Substitutions in a minibinder against ribosomal RNA small subunit methyltransferase G

The target was bacterial ribosomal RNA small subunit methyltransferase G.

Target sequence: MSSDAQPDDHPDLDALQTPPDSAAAVFGDREEVAVGYWRILATDGIDHGLMGPREVPRLWDRHILNCAVIGELIEKDERVFDVGSGAGLPGLPLAIARPDLSITLIEPLLRRSTFLERAVESLGLENVTVVRGRAEEKAVRAAVGLADVVTSRAVAPLSDSPSGPLPWFARAVG

Starting binder sequence: MRIIYKGETLELTEEEFLEVLEEAAEDPDITRLEVETGNIIAILYVIPLEEPDDPILVLKIGEASDEEPPNVIVRRLN

Folding the sequences together gives this model.
């Protein structure tokens, strides 16, 4: 029995990439950009170990849409730093839904920052900058400047995540 | 560090604040913390997803003001 992938060893990608009806309300005429991001997560994201294959059926509801709706908390034209962005969550869904925002994705791991750069280029996102490094580093702070909003998706205990928002918050405010 | 947590104003060390954040991430009734340090007022939203250890954090950073701090607003997203 071969472990070789069939051309369609992913769950039916065409069916799964179809956005749910709620995506139109969230992304409007940017919905096709969101579908592109879905495809990048479902292919490159898995291939690079940024998420497991079991997440593919959850990409729309759990990841893309839940991340994009945080934009309700964010005012027009604000500068947003997504700290420890990883696969781009929540930063990339937000950037797609809100082209008015200036989004900086801060990611210390080379393979993850490279994935983000490729995603930004592939999706044509002009409002996104990727910065490799930890948010608390002097060189990173000098490069990115000031934020109005900091986002992070906490996938580990907050106290154990040096790339989470708390180190950035402590240095930014005081 | 000064925060408003469960309706009370607390003066916390950075380590104590981390403990509050871990508690807030696991409590579905806690969606908003006000954070004050120096003259900077920030609001940290803790937005739970399906997994209890997988929230989205949104920290809105305000500028210091002569006006009173903003009212605490508690709301759920979704």

All structures and changes in binding were computed, not measured.

Trial 1. E63R reversed a charge on binder strand 5, where E63 had no lasting target contact. The binder was predicted to be neither tighter nor looser than the starting design, which remained the incumbent. R63 also stayed clear of the target, probably explaining why its charge mattered little.

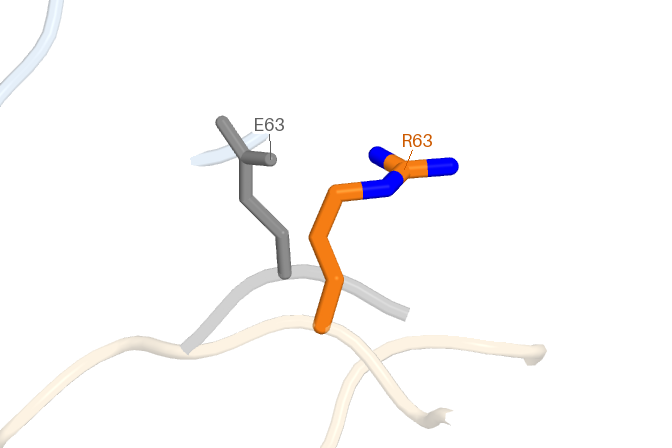
E63R, with no target residue near enough to draw; close-ups show old side chains in gray, new ones in orange and target residues in blue. In every panel, a dashed line is a polar contact in that particular model; the text goes by what most predictions agree on, which may be fewer bonds.

Trial 2. In E14Y+E22D+L49M, the replaced residues had respectively grazed target A170, hydrogen-bonded to S159 and rested against N66. The variant was predicted to bind about as strongly as the incumbent and was set aside. Y14 and D22 only brushed the target, while M49 kept the N66 contact. In a shifted pose, salt bridges to target R62 and R153 gave way to packing against A154 and V155, changes that may have offset each other.

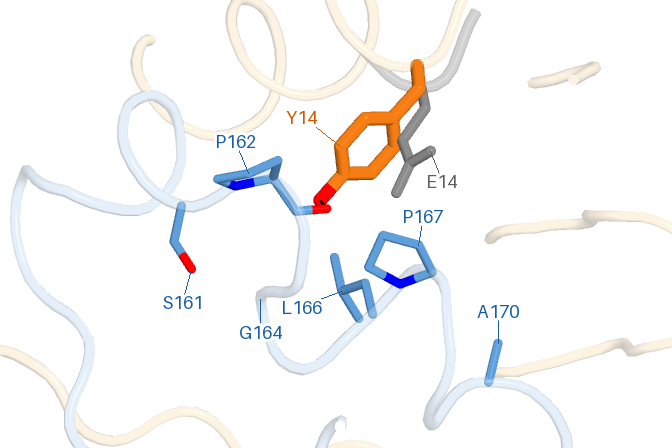
E14Y with target S161, P162, P167 and A170.

Trial 3. V35I+V58T+L59Y altered three hydrophobic strand residues. Binder V35 had touched target F169, V58 had met I70, L73 and T151, and L59 had lain against V150 and F169. Predicted engagement was greatly impaired, and the incumbent stood. No reliable pose emerged, so the new contacts were unknown. A polar threonine or a bulky tyrosine may have suited these nonpolar surfaces poorly.

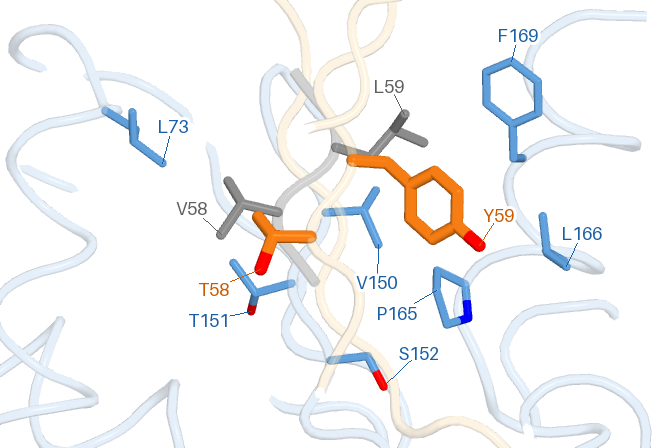
L59Y and V58T laid onto the earlier pose, with target L73, V150, T151 and F169.

Trial 4. L49N replaced the binder loop leucine that lay against target N66. Predicted affinity was roughly at parity, and the substitution was not retained. N49 hydrogen-bonded to N66, which binder I56 now also touched. The polar target amide apparently accepted either packing or a hydrogen bond.

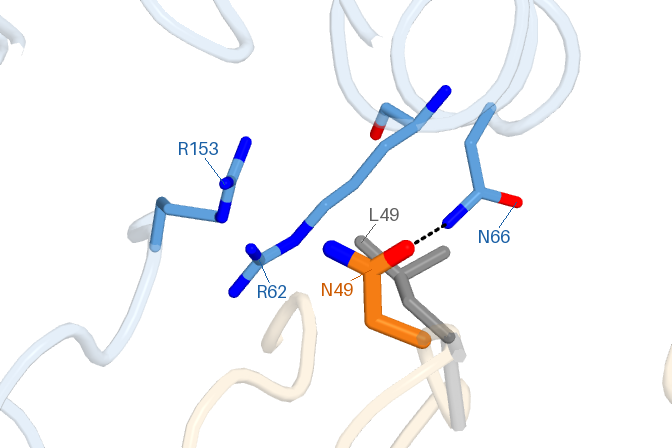
L49N with target R62, N66 and R153.

Trial 5. I73L changed a residue of binder helix 2 that had no persistent target contact. It was predicted to strengthen binding greatly, and the variant became the incumbent. The new leucine made no steady contact either, but the pose shifted and binder I56 left target P90. The contacts did not explain the gain; an effect on the binder's internal packing was one possibility.

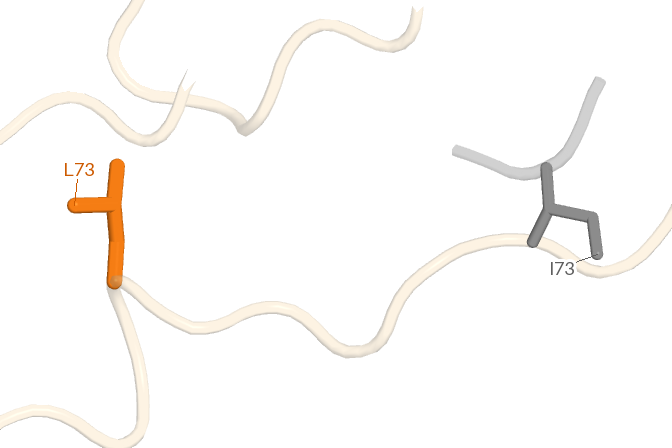
I73L, with the old binder laid onto the new pose and no target residue near enough to draw.

Trial 6. E11D+T37N+V58I changed two binder residues then lacking steady contacts, along with V58, which lay against target I70, L73 and T151. The predicted result was a much looser binder, and the incumbent was kept. D11 remained free, N37 reached target V173 and G174, and I58 lost target L73. Position 58 may have fitted valine closely, as trial 3 also hinted, although neither trial isolated it.

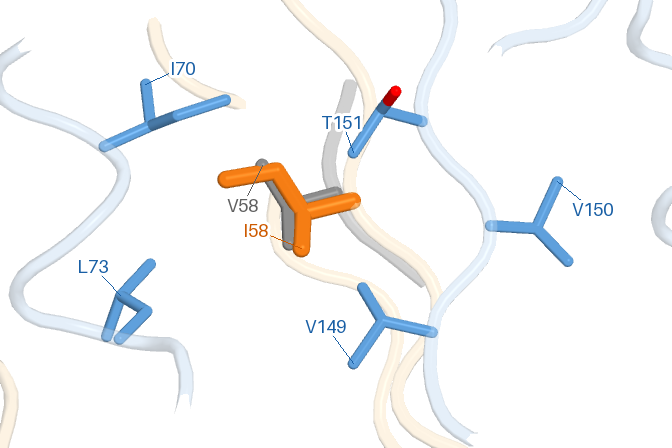
V58I with target I70, L73 and T151.

Trial 7. In T37N+L57F+E63R, only L57 had been engaged, through a backbone hydrogen bond to target S152. The variant was predicted to bind more strongly than the incumbent, and all three substitutions were carried forward. F57 kept that bond and added packing against target L166 and F169, while N37 hydrogen-bonded to the backbone of target V173. A pose shift brought binder M1 onto target V173, and binder F17 and L18 onto A170. The aromatic ring plausibly filled out a hydrophobic patch, but its contribution was not separated from the others.

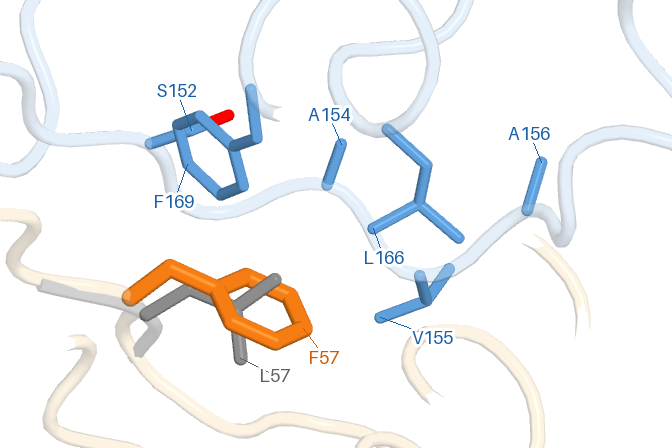
L57F with target S152, L166 and F169.

Trial 8. E14R+F17T+F57M replaced a glutamate at the interface edge and two phenylalanines, F17 against target A170 and V173, and F57 against L166 and F169. Modelled engagement was severely impaired, so the incumbent stayed. R14 only grazed target A170, T17 made no steady contact, and M57 kept its backbone bond but turned to target L158 and P165. Loss of aromatic packing on the target helix was a likely cause.

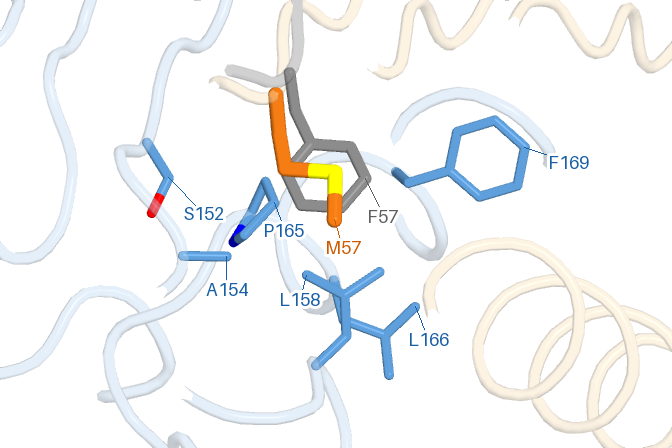
F57M with target L158, P165, L166 and F169.

Trial 9. N39G removed a binder loop side chain with no stable target contact. Predicted affinity fell, and the variant was dropped. G39 made no contact either. Although binder K60 gained a salt bridge to target E78, binder M1 left V173, and F17 and L18 left A170. A more flexible loop may have unsettled this packing indirectly.

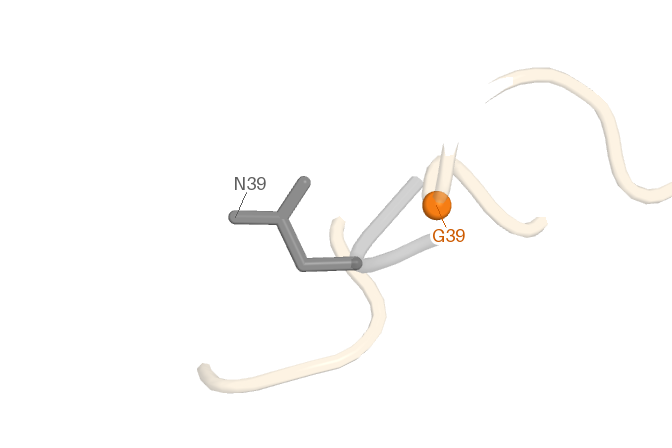
N39G, with no target residue near enough to draw.

Trial 10. E22L changed a residue of binder helix 1 that rested on target L166. It was expected to weaken binding greatly and was not adopted. L22 still touched L166, binder L18 lost target A170, and salt bridges formed to target R58 and E78. These modest changes did not account for so large a loss.

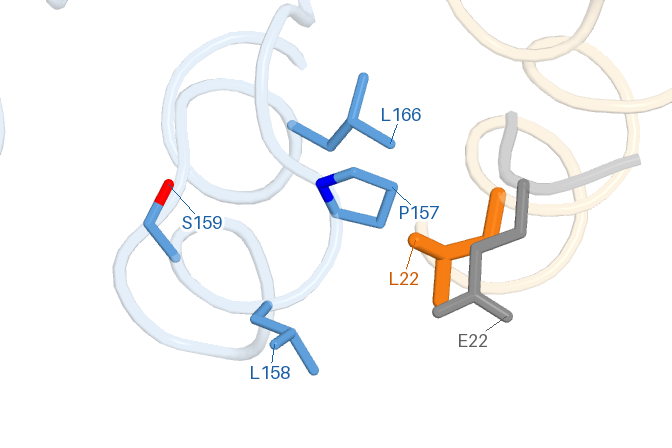
E22L with target L158, S159 and L166.

Trial 11. L21F+I56T+F57V altered three packing residues. Binder L21 had touched target L166, I56 had sat among C67, I70, P90 and R153, and F57 had met S152, L166 and F169. The binder was predicted to be far looser than the incumbent, which was retained. In a different pose, F21 and V57 had no steady contacts and T56 lay against target A170. Shrinking two adjacent strand 5 side chains probably removed anchors for the earlier pose.

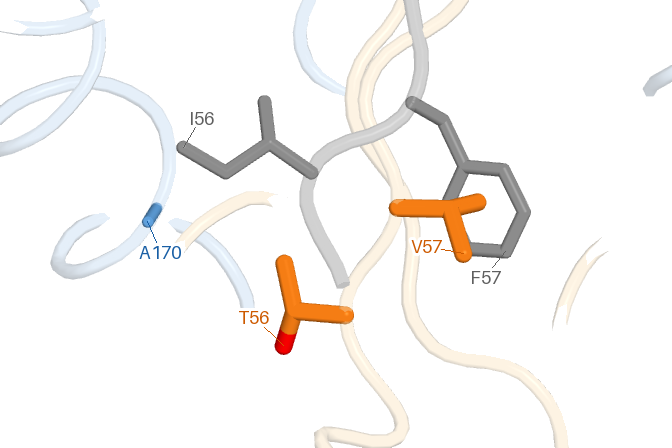
I56T and F57V with target A170, the old binder laid onto the new pose.

Trial 12. I61A shortened a binder strand 5 residue whose backbone hydrogen-bonded to that of target D148. The variant was computed to bind less strongly than the incumbent and was discarded. The pose shifted, the bond disappeared, and A61 only skimmed target D148, F169 and R171. The β-branched isoleucine may have held the strand in a shape suited to pairing.

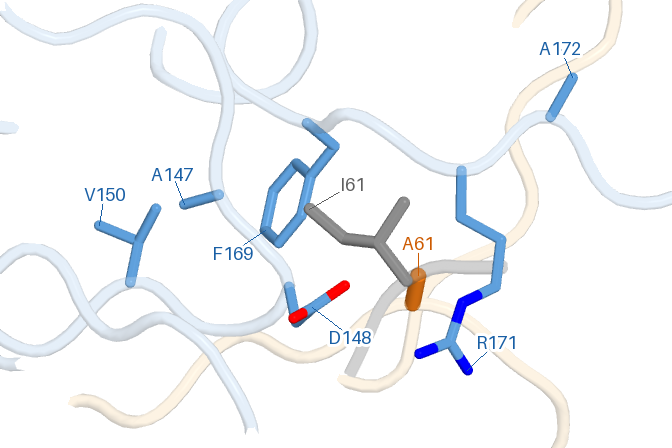
I61A with target D148, F169 and R171.

Trial 13. N37Y+E51D+L59M changed three contacts. Binder N37 had hydrogen-bonded to target V173, E51 had formed a salt bridge with R58 and touched R62, and L59 had paired with V150 while touching F169 and V173. Predicted engagement was roughly preserved, leaving the incumbent in place. In a shifted pose, Y37 met target P167, D51 grazed R62, and M59 kept only its backbone bond. New contacts, including a salt bridge from binder E50 to target R58, may have compensated.

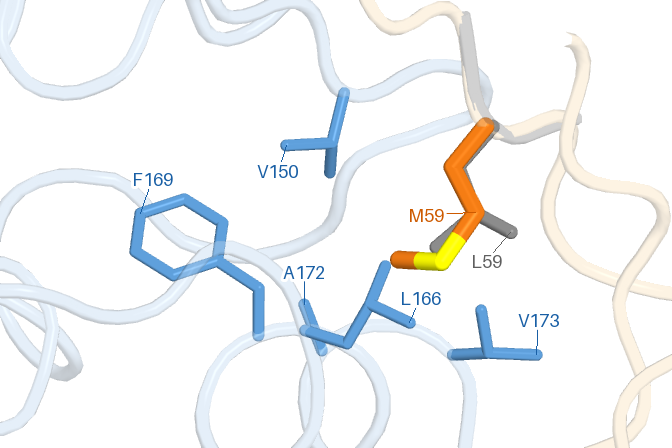
L59M with target V150, F169 and V173.

Trial 14. In P55D+I56Y+R76Y, binder P55 had brushed target S152 and R153, I56 had occupied the site around C67 and I70, and R76 had formed a salt bridge with E78. Predicted affinity fell sharply, and the incumbent stood. The binder docked differently, with D55 at target R62 and V155, Y56 backbone-paired with A156, and Y76 disengaged. Tyrosine may have been too large for the isoleucine site, although losing the proline or the salt bridge could also have contributed.

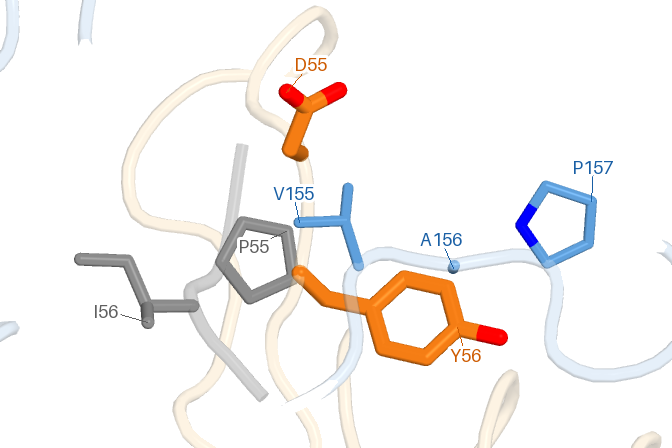
I56Y and P55D with target V155, A156 and P157, the old binder laid onto the new pose.

Trial 15. V35L+D54E+L59Y replaced a valine touching target V173, an aspartate bridging to R62 and R153, and the leucine against F169 and V173. It was predicted to weaken binding markedly and was rejected. The pose shifted, L35 moved to target A172, and E54 kept only the R62 bridge. Y59 remained paired with target V150 but exchanged V173 for L166, and binder M1 and N37 also lost V173. As in trial 3, tyrosine may have been too bulky here, though it was never tested alone.

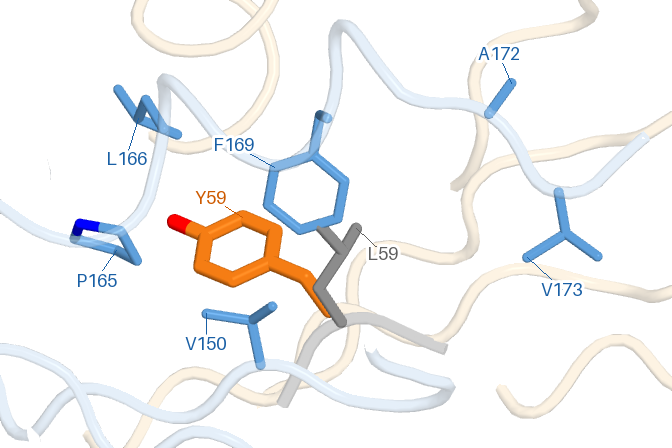
L59Y with target V150, L166, F169 and V173.

Trial 16. L18M+L49N+L59V replaced three binder leucines, the first against target L166, P167 and A170, the second against N66, and the third against F169 and V173. The predicted result was a looser binder, which was not kept. M18 met target L158 and L166, N49 again hydrogen-bonded to N66, and V59 kept its backbone bond and F169 but lost V173. Because L49N alone had been neutral earlier, poorer packing at position 18 or 59 was the likelier cause.

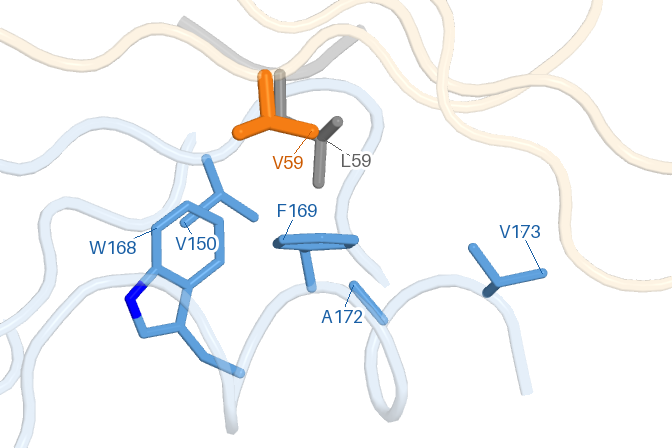
L59V with target V150, F169 and V173.

The best design overall came from trial 7. It carried T37N+L57F+E63R+I73L and was predicted to bind far more strongly than the starting design.

Final binder sequence: MRIIYKGETLELTEEEFLEVLEEAAEDPDITRLEVENGNIIAILYVIPLEEPDDPIFVLKIGRASDEEPPNVLVRRLN

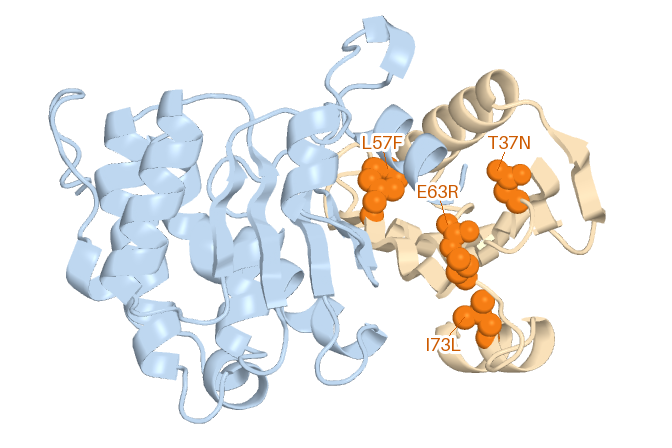
The final complex, with the target pale blue, the binder pale orange and side chains differing from the start as orange spheres.

Taken together, the predictions favored a binder whose strand 5 paired through the backbones of F57, L59 and I61 with target S152, V150 and D148, flanked by well-fitted hydrophobic side chains. On one face, β-branched I56 and V58 covered the patch around target I70. On the other, aromatic F57 and medium-sized L59 joined binder F17, L18 and L21 against the target helix from L166 to V173. At the edges, acidic binder E51 and D54 met target arginines, and N37 hydrogen-bonded to the target backbone. The predictions also favored leucine at binder position 73, glutamate over leucine at 22 and asparagine over glycine at 39, for reasons direct contacts left unclear, whereas positions 49 and 63 were tolerant. They argued against alanine at 61 and, on the evidence of combined substitutions only, against tyrosine at 56 or 59, replacement of V58, and smaller side chains at 17, 56 or 57.